Mutations in an antibody Fv modelled against a KTSC domain-containing protein

The starting design was an antibody Fv, modelled with loops from both chains resting on the strands and adjoining loops of a KTSC domain-containing protein from Sphingomonadales. Every structure and binding outcome here was computed, and none was measured.

Target sequence: MAGVRAASFPDSSAITRAAYDPDRRVLDLWYAGGDRYSYFDVPAQVYERLRAAPSAGAFVNAEVKPVYRHEIEPGRRRFRPD

Starting design: VH: QVQLVQSGAEVKKPGASVKVSCKAFGYTLTRHPIHWVRQAPGQGLEWVGWITGLYGVARYAQKFQGRVTMTRDTSISTAYMELSRLRSDDTAVYYCARANLSLDWALDSWGQGTMVTVSS VL: DIQMTQSPSSVSASVGDRVTIACQASQYISIFLNWYQQRPGKAPQLLIYKASTLQSGVPSRFSGSGSGTDFTLTINSLQPEDFATYYCQQNYNTLSTFGGGTKLEIK

Numbering runs sequentially along each chain rather than by an antibody scheme. Binder residues are marked heavy or light, and all others belong to the target.

In CDR-L3, light Tyr92 lay against target Asp28, Trp30 and Arg36 and hydrogen-bonded with them. Light Asn91 made a backbone hydrogen bond to Arg17, light Asn93 bonded to Arg36, and light Thr94 to Gly34 and Glu73. In CDR-L1, light Tyr28 reached Asp21 and Arg24, light Ile31 touched Val4, and light Phe32 covered Arg17, Ala19 and Trp30. Heavy Leu101, Asp104 and Trp105 of CDR-H3 gathered around target Pro10, Thr16 and Arg17. In CDR-H2, heavy Trp50 met Gly34, heavy Tyr55 met Ala32, and heavy Arg59 formed a salt bridge with Asp35.

Round 1, heavy T52H, was a predicted improvement on the starting design. Heavy Thr52 had only grazed Gly33 and Gly34, and the histidine held no lasting contact, so its effect was probably indirect. Heavy Tyr55 and heavy Arg59 gained hydrogen bonds to the backbones of Ser12 and Gly34, respectively, and light Phe32 reached Ala6. Heavy Leu101 left Thr16, and heavy Asp104 lost its backbone bond to Arg17. This variant became the parent sequence, the best design so far, on which further mutations were made.

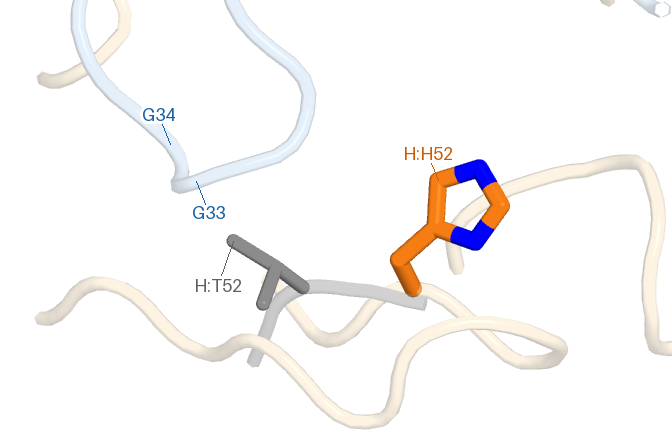
Heavy T52H near target Gly33 and Gly34, with the old side chain gray, the new one orange and target residues blue. Dashes in these pictures mark polar contacts in a single prediction; the text follows the consensus of the predictions, so the two can differ.

When heavy R59K + light N93D + light T94S was introduced in round 2, the modelled complex was about as tight as before. Heavy Lys59 kept the Asp35 salt bridge but lacked arginine's backbone bonds to Gly33 and Gly34. Light Asp93 exchanged the Arg36 hydrogen bond for a salt bridge with Arg76, while sitting near the like-charged Glu73. Light Ser94 kept only the bonds to Glu73. Gains and losses may have cancelled, and the parent sequence was retained.

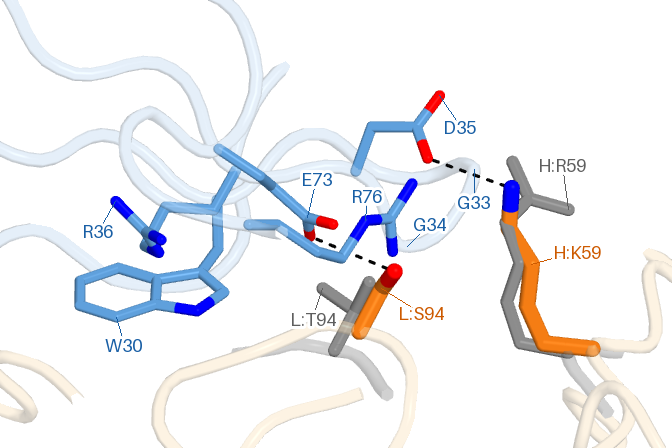
Light T94S and heavy R59K with target Gly34, Asp35, Glu73 and Arg76.

Given light F32P + Y92S + N93H in round 3, expected binding was greatly diminished, and the variant could not be placed reliably. The aromatic rings that had covered Ala6, Arg17 and Ala19 on one side and Asp28, Trp30 and Arg36 on the other were gone, as was the amide bonded to Arg36. Lost packing was a plausible cause, although proline could also have distorted its loop.

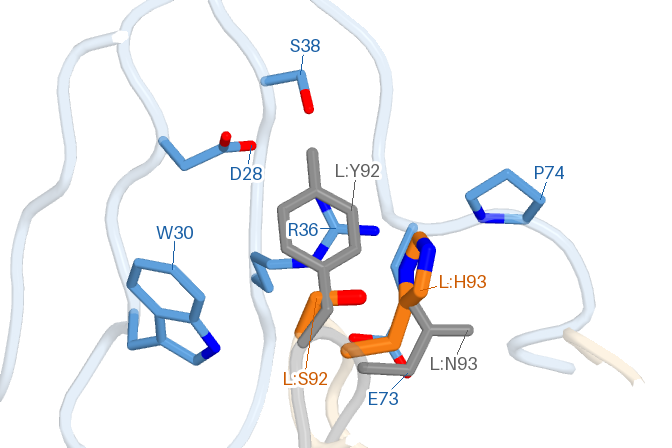
Light Y92S and N93H laid onto the parent pose, with target Asp28, Trp30, Arg36 and Glu73.

In round 4, the predicted interaction of the heavy Y55F + light F32M + light N91T variant roughly kept the strength of the parent sequence. Heavy Phe55 still touched Ala32 but had no hydroxyl for the Ser12 backbone. Light Met32 leaned on Trp30 in place of Ala6, Arg17 and Ala19, and light Thr91 added a hydrogen bond to Arg17. These fairly conservative replacements appeared tolerable together, but were not carried forward.

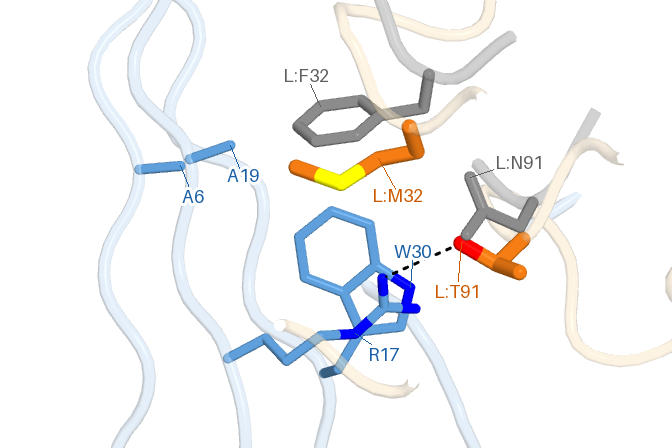
Light F32M and N91T with target Ala6, Arg17, Ala19 and Trp30.

Light F32M + Y92A + L95W, in round 5, sharply weakened predicted binding and left no dependable binding geometry. The methionine had been tolerated in round 4, so suspicion fell on the other mutations. Alanine could not reproduce the ring and hydroxyl that light Tyr92 presented to Asp28, Trp30 and Arg36. A bulky tryptophan might also have disturbed the backbone bond from light Leu95 to Glu73.

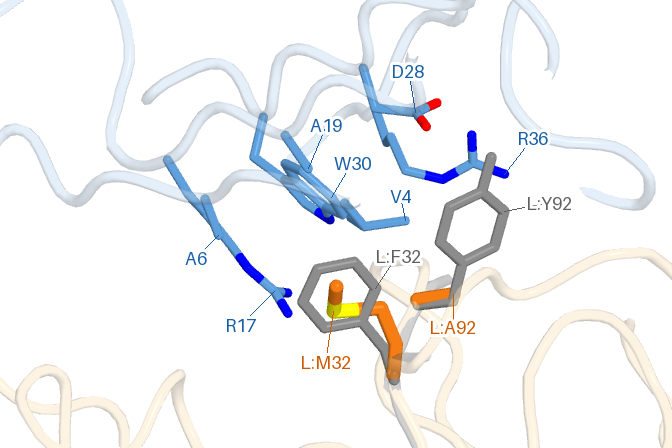
Light Y92A and F32M laid onto the parent pose, with target Arg17, Asp28, Trp30 and Arg36.

With heavy D104T + heavy W105S + light Y92D in round 6, computed binding came out far weaker than for the parent sequence, and the new contacts were uncertain. Heavy Asp104 had made only glancing contact, whereas heavy Trp105 had rested on Thr16. Besides removing that ring and the ring of light Tyr92, the mutations would have put a carboxylate beside Asp28, where repulsion was likely.

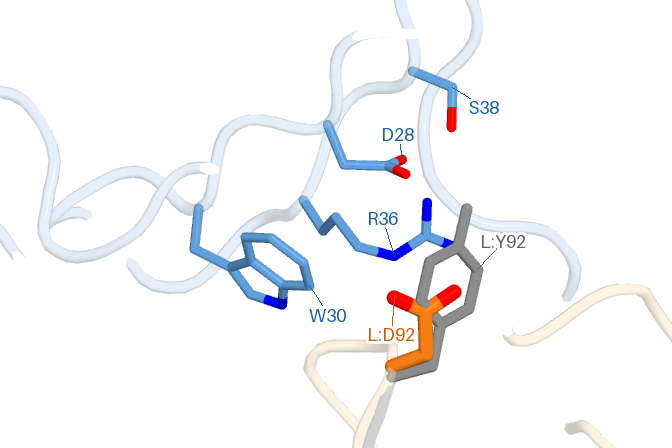
Light Y92D laid onto the parent pose, with target Asp28, Trp30, Arg36 and Ser38.

Round 7, light Y92R, was a large predicted regression from the parent sequence. Replacing this tyrosine alone was enough to leave the Fv without a credible placement. Arginine might have paired with Asp28, but it would also have brought positive charge next to Arg36. The site seemed to prefer a neutral aromatic ring that could lie against Trp30 while its hydroxyl bonded to the charged neighbours.

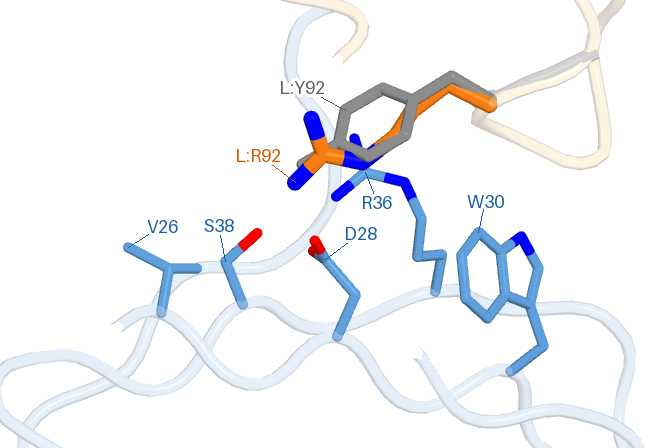
Light Y92R laid onto the parent pose, with target Val26, Asp28, Trp30 and Arg36.

When light N91W was introduced in round 8, the modelled complex was weaker. The backbone bond to Arg17 survived, but heavy Tyr55 lost its bond to Ser12, heavy Arg59 its bond to Gly34, and light Thr94 its contact with Asp35. Since the small threonine had been tolerated here, the indole's bulk may have unsettled neighbouring loops.

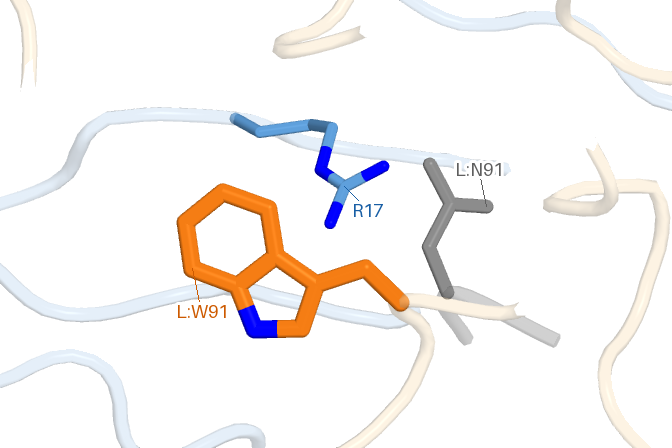
Light N91W beside target Arg17.

Given heavy L101N + light Y28E + light F32E in round 9, expected binding fell steeply, with no trustworthy arrangement of the complex. In the parent sequence, heavy Leu101 had touched Ser8, light Tyr28 had bonded to Asp21 and lain against Arg24, and light Phe32 had covered Ala6, Arg17 and Ala19. Despite the nearby arginines, polar and acidic groups probably substituted poorly for this packing, and light Glu28 may have repelled Asp21.

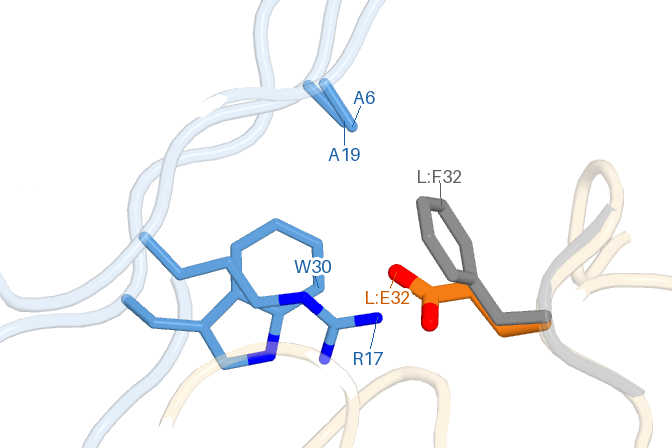
Light F32E laid onto the parent pose, with target Ala6, Arg17, Ala19 and Trp30.

In round 10, the predicted interaction of the light I31Y + N93D + L95N variant lost much strength against the parent sequence, and its contacts could not be assigned. The aspartate had been tolerated in round 2, though with different partners. Tyrosine may have crowded the spot where light Ile31 met Val4, or replacing light Leu95 may have altered the loop beside Glu73, but these possibilities were not separated.

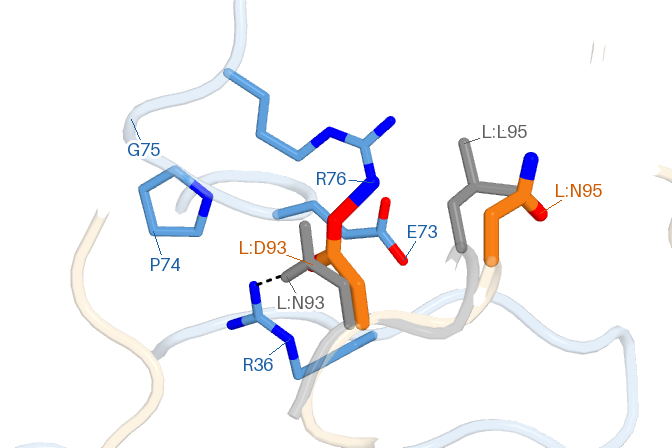
Light N93D and L95N with target Arg36, Glu73, Pro74 and Arg76.

Heavy W105N + light Y28Q + light F32E, in round 11, greatly weakened predicted binding and gave no reliable model of the interface. Each mutation replaced an aromatic side chain with a polar one, removing the rings that had lain on Thr16, Arg24 and the patch around Ala19. Light F32E was shared with round 9, suggesting that charge suited that patch poorly, although it was never tested alone.

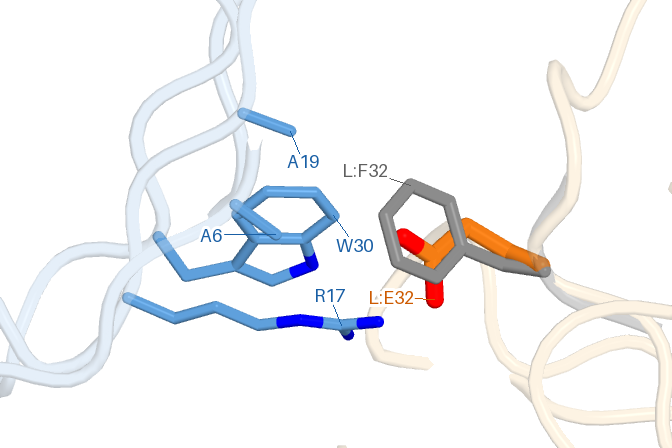
Light F32E superimposed on the parent pose, beside target Ala6, Arg17, Ala19 and Trp30.

With heavy Y55H + heavy R59T + light T94Y in round 12, computed binding came out far weaker, and the Fv's position was uncertain. Threonine could not replace the salt bridge from heavy Arg59 to Asp35, and tyrosine may have been too large for the space light Thr94 occupied between Gly34, Asp35 and Glu73. The shorter heavy His55 might also have fallen short of Ser12.

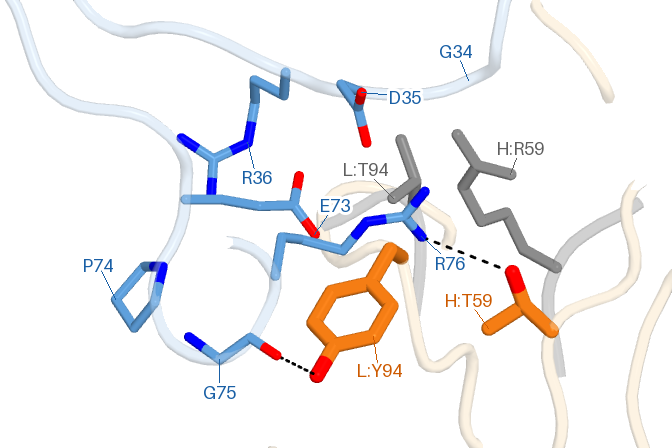
Light T94Y and heavy R59T with target Gly34, Asp35, Arg36 and Glu73.

Round 13, heavy R59W, was a predicted regression from the parent sequence, which still carried only heavy T52H. The tryptophan kept a bond to the Gly33 backbone and spread across Gly34, Asp35 and Arg76 to Arg78, while the Fv shifted to touch Phe79 and Pro81. The Asp35 salt bridge disappeared, as did the bonds from heavy Tyr55 to Ser12 and light Leu95 to Glu73. Broader packing apparently did not repay these polar losses.

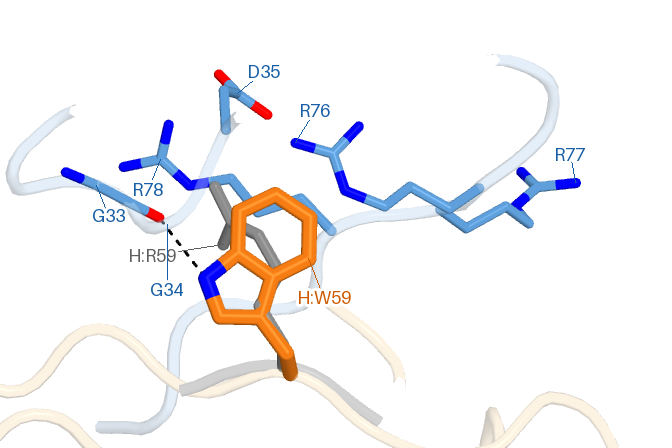
Heavy R59W with target Gly33, Gly34, Asp35 and Arg76 to Arg78.

When heavy D104S + light N93D + light T94S was introduced in round 14, the modelled complex was tighter. Heavy Asp104 had only brushed Ala6 and Arg17, whereas serine bonded to Arg17 through both backbone and side chain. Light Asp93 turned the Arg36 hydrogen bond into a salt bridge, despite lying near Glu73. Light Ser94 kept its bonds to Glu73 but let go of Gly34 and Asp35. The new arginine contacts may have outweighed losses elsewhere, including the salt bridge from heavy Arg31 to Asp11, though no mutation was isolated. The variant became the parent sequence.

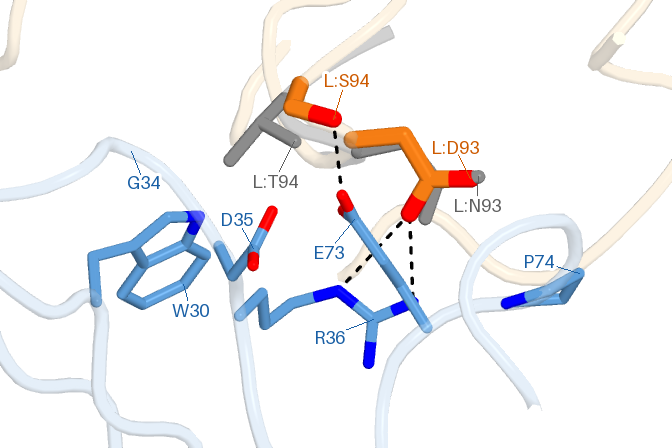
Light T94S and N93D with target Gly34, Asp35, Arg36 and Glu73.

Given heavy Y55K + heavy S104D + light S94T in round 15, expected binding was essentially unaltered. Heavy Lys55 touched Ala32 as tyrosine had. The restored heavy Asp104 gave up the Arg17 bonds, and light Asp93 lost its salt bridge. In apparent compensation, light Thr94 settled against Asp35, Arg36 and Glu73, and heavy Arg59 regained Gly34. Neither serine therefore seemed indispensable, but the parent sequence was kept.

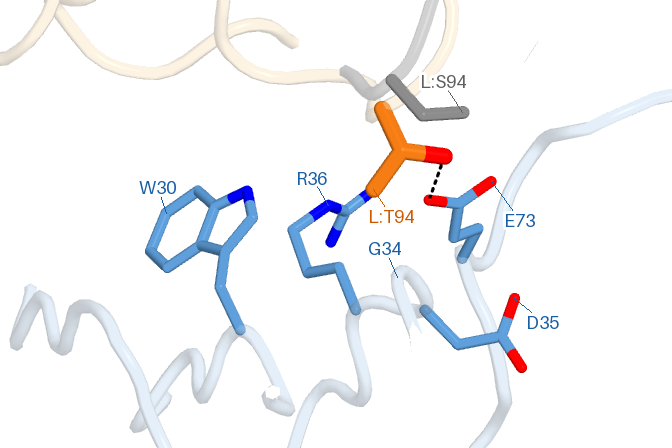
Light S94T with target Trp30, Asp35, Arg36 and Glu73.

In round 16, the predicted interaction of the heavy P33L + heavy R59K + light L95H variant gained greatly in strength over the parent sequence. Heavy Lys59 preserved the Asp35 salt bridge and added contact with Gly34. Heavy residue 33 had no persistent target contact before or after, and light His95 just reached Glu73, where leucine had made no stable contact. Elsewhere, heavy Val57 met Gly33 and heavy Leu101 met Ser8. These modest changes did not explain the size of the gain, which may have reflected better seating of the loops. The mutations were kept together.

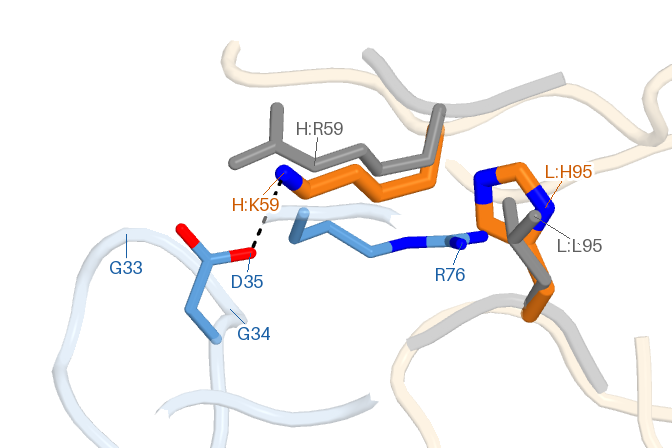
Heavy R59K and light L95H with target Gly33, Gly34, Asp35 and Arg76.

The round 16 variant was the best design overall, carrying heavy P33L + T52H + R59K + D104S and light N93D + T94S + L95H. Its interface was modelled with confidence, and its predicted binding was far stronger than that of the starting design.

Final design: VH: QVQLVQSGAEVKKPGASVKVSCKAFGYTLTRHLIHWVRQAPGQGLEWVGWIHGLYGVAKYAQKFQGRVTMTRDTSISTAYMELSRLRSDDTAVYYCARANLSLSWALDSWGQGTMVTVSS VL: DIQMTQSPSSVSASVGDRVTIACQASQYISIFLNWYQQRPGKAPQLLIYKASTLQSGVPSRFSGSGSGTDFTLTINSLQPEDFATYYCQQNYDSHSTFGGGTKLEIK

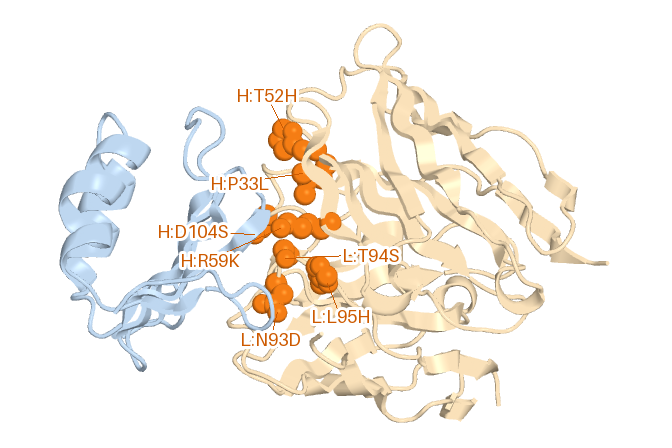
The whole final complex, with the target pale blue, the binder pale orange and side chains that differ from the start as orange spheres.

Taken together, the predictions most clearly favored tyrosine at light 92, set against target Asp28, Trp30 and Arg36. They also favored arginine or lysine at heavy 59 to pair with Asp35, serine or threonine at light 94 to bond with Glu73, and a compact polar residue at light 91 beside Arg17. Combined mutations suggested keeping a nonpolar side chain at light 32, aromatic rings at light 28 and heavy 105, and aliphatic packing at light 31 and heavy 101. Histidine at heavy 52 helped despite little direct contact, while heavy Leu33, heavy Ser104, light Asp93 and light His95 were favored only as members of their sets. The predictions argued against arginine at light 92 and tryptophan at light 91 or heavy 59. Less directly, they disfavored small or acidic residues at light 92, glutamate at light 32, bulk at light 94, and trading the aromatic packing of the interface for polar side chains.